Biochemist: The target is the ribosome-associated translation inhibitor RaiA from Flavobacteriaceae, or possibly one domain of it: MEAIFEFVQLDKSENLESFTQKKLNKLENKYNWIVRANVFFKRDENQKPDGYICEIKLSVPGPEIFAQSNENSFEAAIAQTVSDLERQCSKRKAKMTSH

The starting binder is a nanobody, numbered sequentially along its chain: EVQLVESGGGLVQPGGSLRLSCAASGSTSNIRFKAWYRQAPGKGRELVAGILRRGSEHYADSVKGRFTISRDNAKNTLYLQMNSLRPEDTAVYYCAFGEKGYPDEDDFKYWGQGTLVTVSS

Predicted starting complex, target first:
């Protein structure tokens, strides 16, 4: 799946991009109707030890699906955000396959 | 416990403006997402706009460029500025606060009673 990354006032990290991309590809394998992901990383120094923020917006049929997490590492924020997206995708898929 | 009270609804002509307010009482320290929903007669409730604790804003496509969500943390109040109103914006508007970082209508913990907005010539 195409993923567009933005590091808000942060240096780019190929490791974070790769980590996120792998999770998003796994999500697309389950929900092949996802068109694109916009991924945002932000650091809020006032929230230590937390303040590692990940937000992901999915372009999908119907209303946009999105989630944001604030954790004590970017990897934790990515994992939580993708988990929250999958919950929403599962609900959307159930509505599509209703007979 | 959080209590939400909406105000600012009313009758307005197409092209007009309204500003909705949602006053919150109680502790909002666990609230991660604040939103406006609307429900038109005979239709399901839909997300209009939301704001995440860290300030990221989301809008339904049908209201982008016309509506602006904002908040005043000192007053514990959420706002919706609605400009260029159309007859299809007619609905009961609800304020909702949730403890998750995404809109999940089943998991919003707090809802207001709603305020009616009618757009008609």
């Amino acid at each position: 799946m195409e993923a567009i990354f933005e590091f808000v006032q942060l240096d780019k990290s190929e490791n974070l991009e790769s980590f996120t991309q792998k999770k998003l590809n796994k999500l697309e394998n389950k929900y092949n109707w996802i068109v694109r992901a916009n991924v945002f990383f932000k650091r809020d120094e006032n929230q230590k030890p937390d303040g590692y923020i990940c937000e992901i917006k999915l372009s999908v049929p119907g209303p946009e699906i999105f989630a944001q997490s604030n954790e004590n590492s970017f990897e934790a924020a990515i994992a939580q955000t993708v988990s929250d997206l999958e919950r929403q995708c599962s609900k959307r898929k159930a509505k599509m396959t209703s007979h | 416990e959080v209590q939400l009270v909406e105000s600012g609804g009313g009758l307005v002509q197409p092209g007009g403006s309204l500003r909705l307010s949602c006053a919150a009482s109680g502790s909002t320290s666990n609230i991660r997402f604040k939103a406006w929903y609307r429900q038109a007669p005979g239709k399901g409730r839909e997300l209009v706009a939301g704001i995440l604790r860290r300030g990221s804003e989301h809008y339904a496509d049908s209201v982008k460029g016309r509506f602006t969500i904002s908040r005043d943390n000192a007053k514990n109040t959420l706002y919706l500025q609605m400009n260029s109103l159309r007859p299809e914006d007619t609905a009961v508007y609800y304020c909702a606060f949730g403890e998750k970082g995404y809109p999940d209508e089943d998991d919003f913990k707090y809802w207001g009673q709603g305020t009616l907005v009618t757009v008609s010539s």

How does it sit?

Structural biologist: These structures and outcomes are all model predictions, untested by experiment. The binder's F33, L47, H58 and P103 gather around F66 on a target strand. CDR2 lies against the strands, while CDR3 pairs with the backbone of target Q68 and reaches a helix bearing D84, R87, Q88 and K91.

Biochemist: What happens with G101->M and D104->Y in CDR3?

Structural biologist: G101 makes that backbone hydrogen bond, and D104 forms salt bridges with target R87 and K91. Predicted binding is weaker. The model cannot place this mutant reliably; lost charge pairing or added bulk could be responsible.

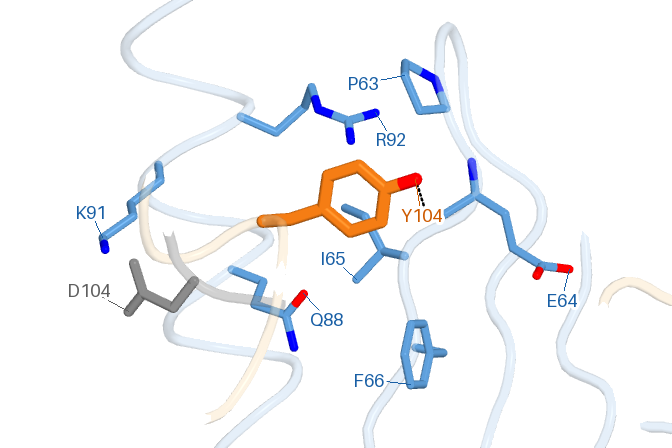
D104->Y near target Q88 and K91, with the old side chain gray, the new one orange and target residues blue. Here and below, any dashes link polar atoms that lie close in one sampled model; some don't hold up in repeat predictions, and the text doesn't count them.

Biochemist: And Y102->R with D106->R, in the same loop?

Structural biologist: Y102 rests against target A67, D84 and Q88, and D106 pairs with target K91. The combination is expected to reduce affinity sharply. No dependable structure emerges, but the added positive charge may be repelled by target R87 and K91.

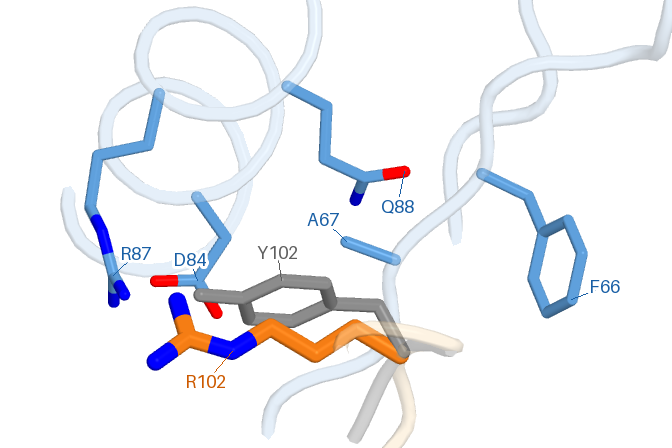
Y102->R near target D84, R87 and Q88.

Biochemist: What about S56->A with G101->R?

Structural biologist: S56 in CDR2 hydrogen-bonds to target E55, and G101 holds the backbone of target Q68. This is a poorer predicted binder, and its placement is uncertain. Alanine lacks serine's hydroxyl, though either substitution might be the cause.

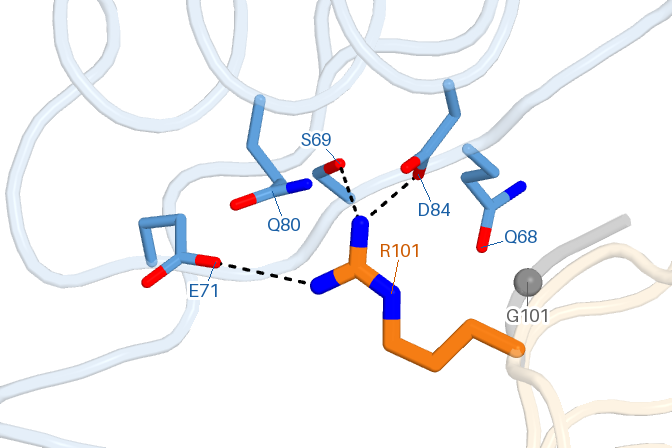
G101->R near target Q68, S69 and D84.

Biochemist: What does L52->F do?

Structural biologist: L52 in CDR2 leans on target Q68. Predicted binding is stronger, making this the current lead. The ring spans target F66, A67 and Q68, while binder R54 slips off Q68. A broad, flat side chain probably covers this strand more fully.

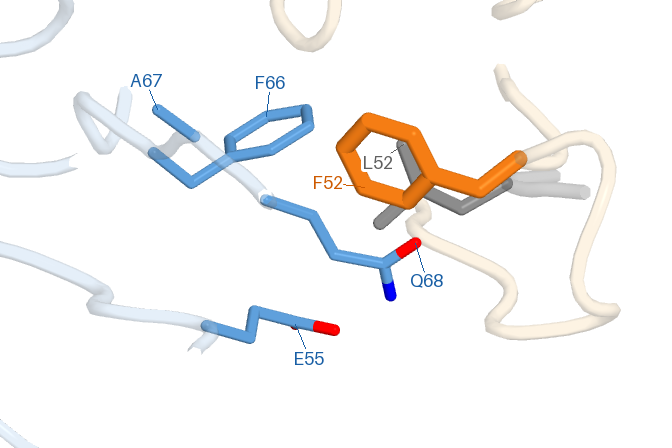
L52->F beside target F66, A67 and Q68.

Biochemist: On that lead, how does S56->T fare?

Structural biologist: The serine is the hydrogen-bond partner of target E55. The substitution is expected to reduce affinity. Threonine keeps a hydroxyl, so its extra methyl may fit badly, but the structure is too uncertain to tell.

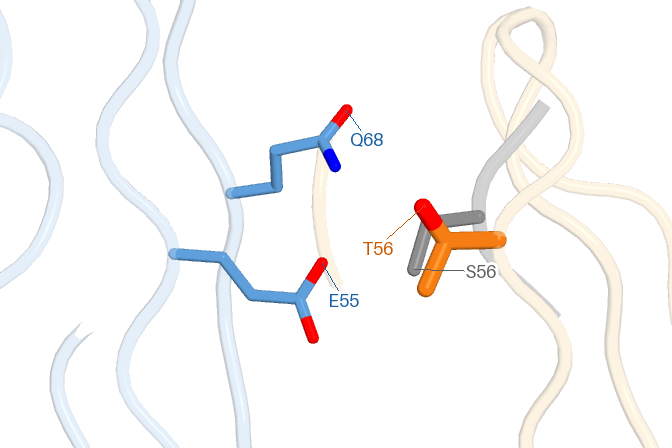
S56->T near target E55 and Q68.

Biochemist: Suppose G101->R is combined with Y102->R?

Structural biologist: G101 still pairs with target Q68. In the current lead, Y102 touches target A67, D84, R87 and Q88, and hydrogen-bonds to R87. Predicted binding is much weaker. There is no trustworthy pose, though adjacent arginines plausibly suit the nearby basic residues poorly.

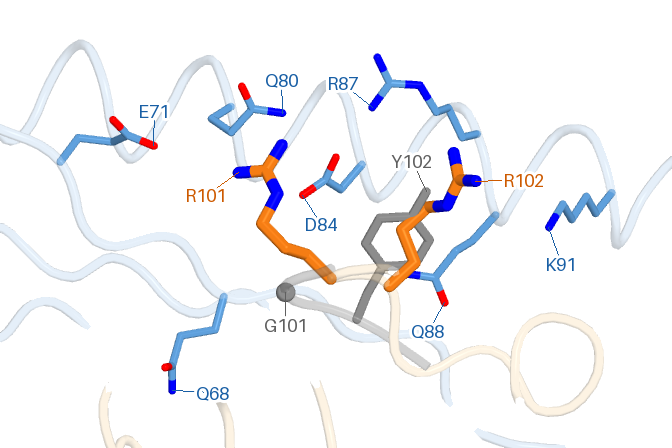
G101->R and Y102->R near target Q68, D84 and R87.

Biochemist: How about H58->Y with Y102->L?

Structural biologist: H58 in CDR2 lies against target F66, and Y102 against the helix. Together the substitutions give a far poorer predicted binder, with no clear docking. Leucine cannot hydrogen-bond to target R87, and tyrosine outsizes histidine; their effects cannot be separated here.

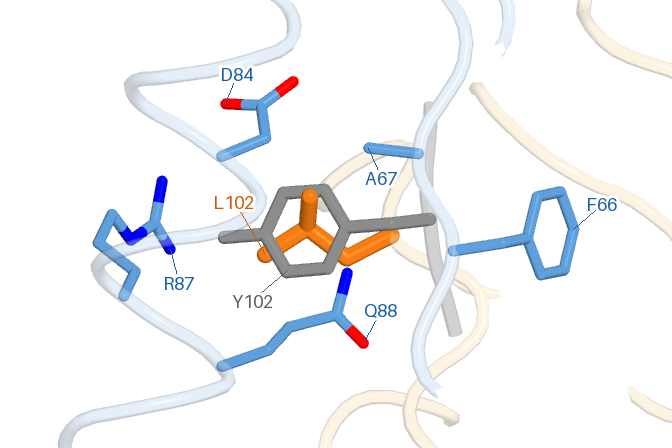
Y102->L near target A67, D84 and R87.

Biochemist: And D104->W alone?

Structural biologist: In the current lead, D104 lies against target K91 and forms a salt bridge with it. Tryptophan is expected to reduce affinity greatly. Its contacts are unresolved, but this and the earlier tyrosine mutant suggest the site favors a small acid over a neutral ring.

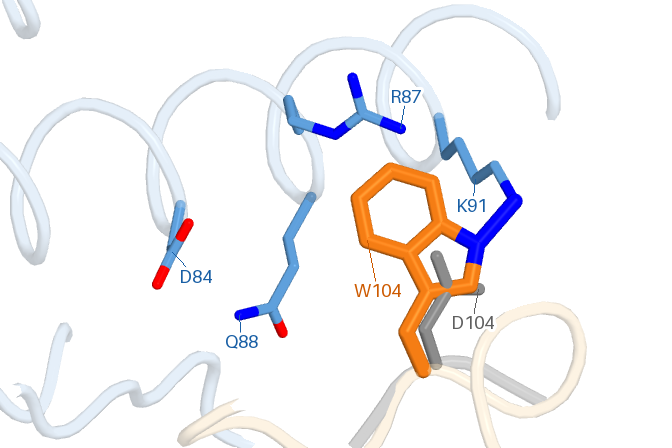
D104->W near target R87, Q88 and K91.

Biochemist: What about Y102->W?

Structural biologist: The tyrosine fits between target A67 and the helix, bonding to R87. Predicted binding is weaker with tryptophan. The model settles on no firm arrangement; perhaps the larger ring crowds this spot.

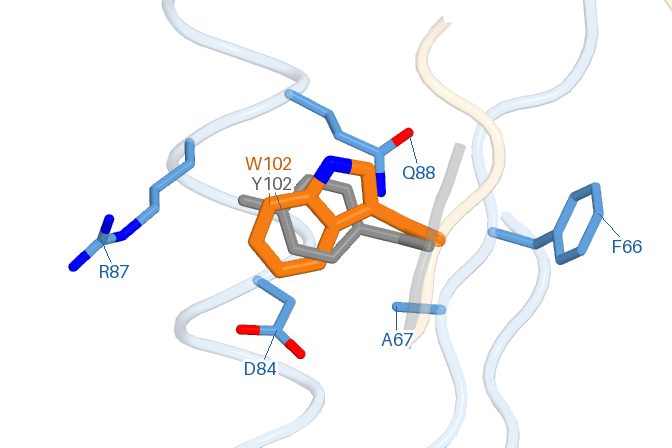
Y102->W near target A67, R87 and Q88.

Biochemist: What if F33->Y accompanies Y102->R?

Structural biologist: F33 in CDR1 sits against target F66, and Y102 has those same helix contacts. This is a much poorer predicted binder, without a reliable pose. Every mutant so far with R102 fares badly, implicating it, although it always comes with another substitution.

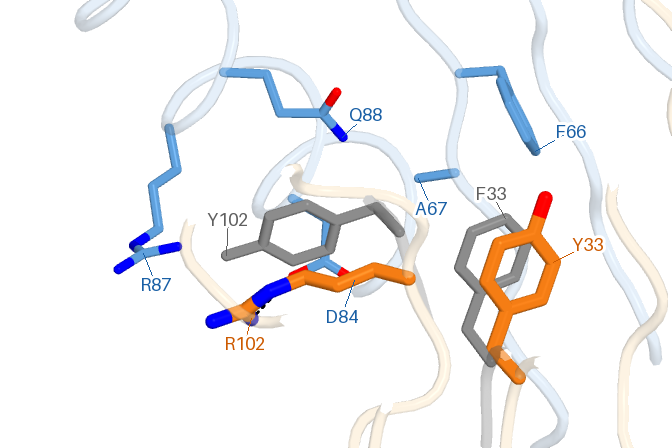
F33->Y and Y102->R near target F66, D84 and R87.

Biochemist: And R32->K with Y102->T?

Structural biologist: R32 in CDR1 hydrogen-bonds to the backbone of target Q68, while Y102 reaches from target A67 to the helix. The pair is expected to enhance affinity and becomes the current lead. K32 makes no lasting target contact, and T102 touches only D84. Fewer contacts do not explain the gain, and neither substitution can be credited alone.

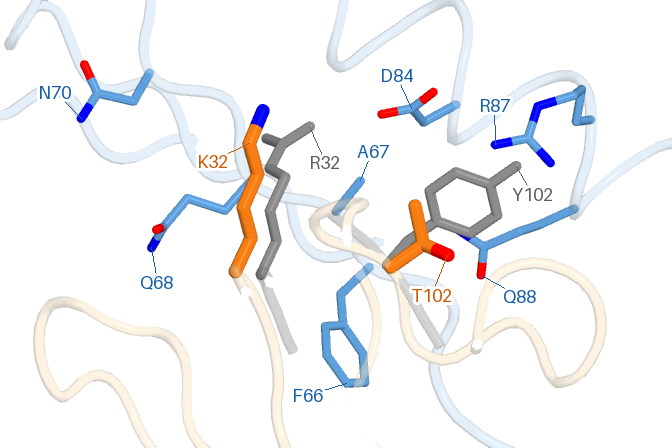
R32->K and Y102->T near target Q68, D84 and R87.

Biochemist: From there, what does R54->D do?

Structural biologist: R54 in CDR2 forms a salt bridge with target D44 and rests on Q47 and I53. Predicted binding is much stronger, so this is now the current lead. Aspartate pairs with target K42 and hydrogen-bonds to Q68. Those short polar links apparently outweigh both the lost contacts and the like charge of nearby target E55.

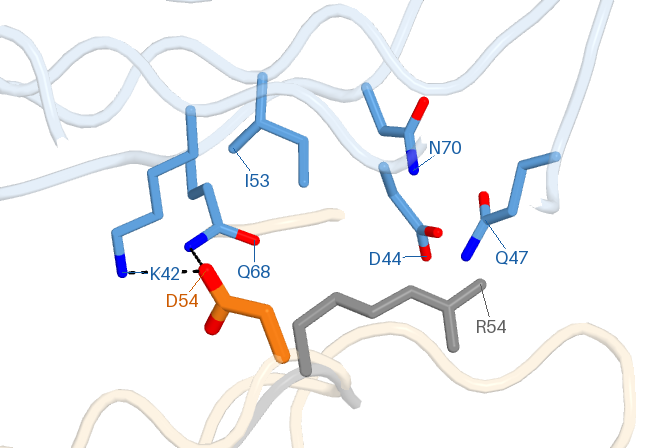
R54->D among target K42, D44 and Q68.

Biochemist: What about D54->L?

Structural biologist: That replaces the partner of target K42 and Q68. It is expected to reduce affinity substantially. Leucine merely touches target I53. Being similar in shape to aspartate, it suggests that charge and hydrogen bonding matter here more than filling space.

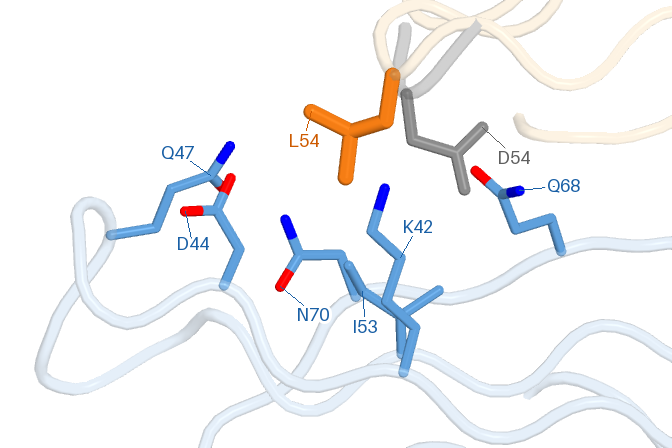
D54->L near target K42, I53 and Q68.

Biochemist: How does H58->Y behave by itself?

Structural biologist: In the current lead, H58 hydrogen-bonds to target E55 and lies against K57 and F66. The mutant is a poorer predicted binder. Tyrosine keeps only F66, although binder S56 gains a hydrogen bond to target K42. The compact histidine seems better able to combine packing with a polar bond.

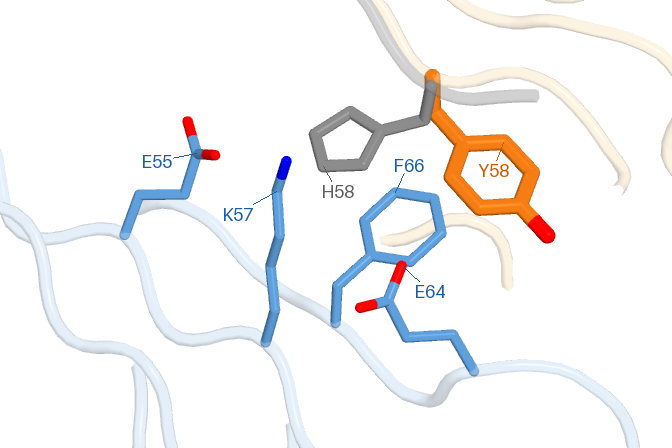
H58->Y near target E55, K57 and F66.

Biochemist: And F52->R with T102->N?

Structural biologist: F52 now covers target E55, F66 and Q68, and T102 touches target D84. Predicted binding is far weaker, and the binder's position is unclear. Losing the aromatic cover is a plausible cause, but asparagine may contribute.

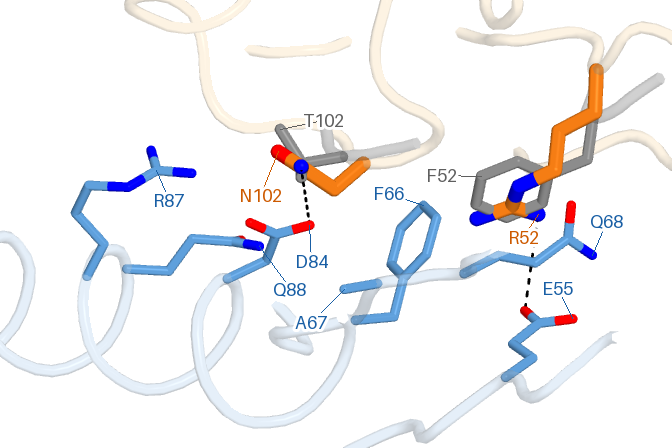
F52->R and T102->N near target F66, Q68 and D84.

Biochemist: What does G101->R do alone?

Structural biologist: Glycine meets target Q68 through its backbone only. The substitution is expected to reduce affinity. Arginine preserves that bond and adds packing and another hydrogen bond to Q68, so contacts do not explain the loss. Since the methionine mutant also suffers, the loop may need glycine's flexibility.

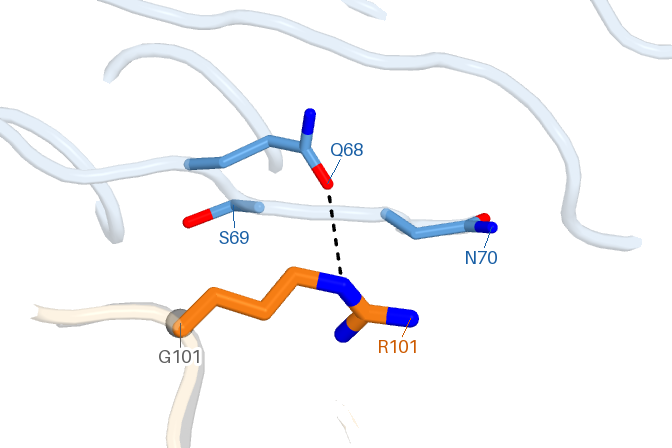
G101->R beside target Q68, S69 and N70.

Biochemist: Which design is best overall?

Structural biologist: The one carrying R32->K, L52->F, R54->D and Y102->T, a far better predicted binder than the start, with a confidently modelled interface: EVQLVESGGGLVQPGGSLRLSCAASGSTSNIKFKAWYRQAPGKGRELVAGIFRDGSEHYADSVKGRFTISRDNAKNTLYLQMNSLRPEDTAVYYCAFGEKGTPDEDDFKYWGQGTLVTVSS

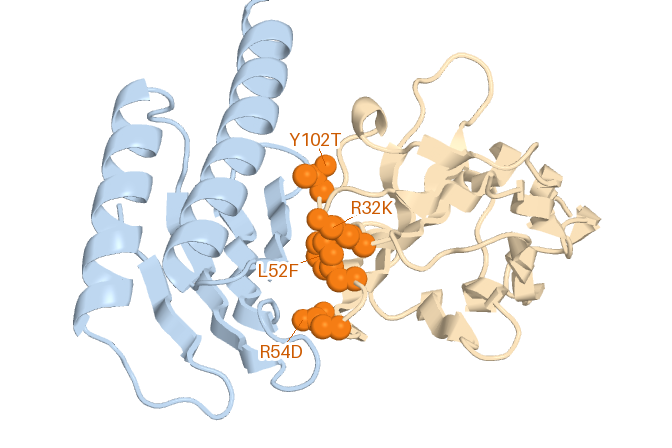
The final complex, with the target pale blue, the binder pale orange and side chains differing from the start as orange spheres.

Biochemist: So what does this target want?

Structural biologist: The predictions favor a cluster around target F66, formed by binder F33, L47, F52, H58 and P103, with an aromatic ring at 52. Beside it they favor compact polar side chains: D54 for target K42 and Q68, and S56 and H58 for target E55. In CDR3 they favor glycine at 101, bonded to the target backbone, and the acids D104, D106 and D107 facing target R87 and K91. Threonine suits 102, though that is seen only alongside K32.

They disfavor leucine or arginine at 54, threonine at 56, tyrosine at 58, arginine at 101, tryptophan at 102 or 104, and probably extra positive charge near the target's basic helix.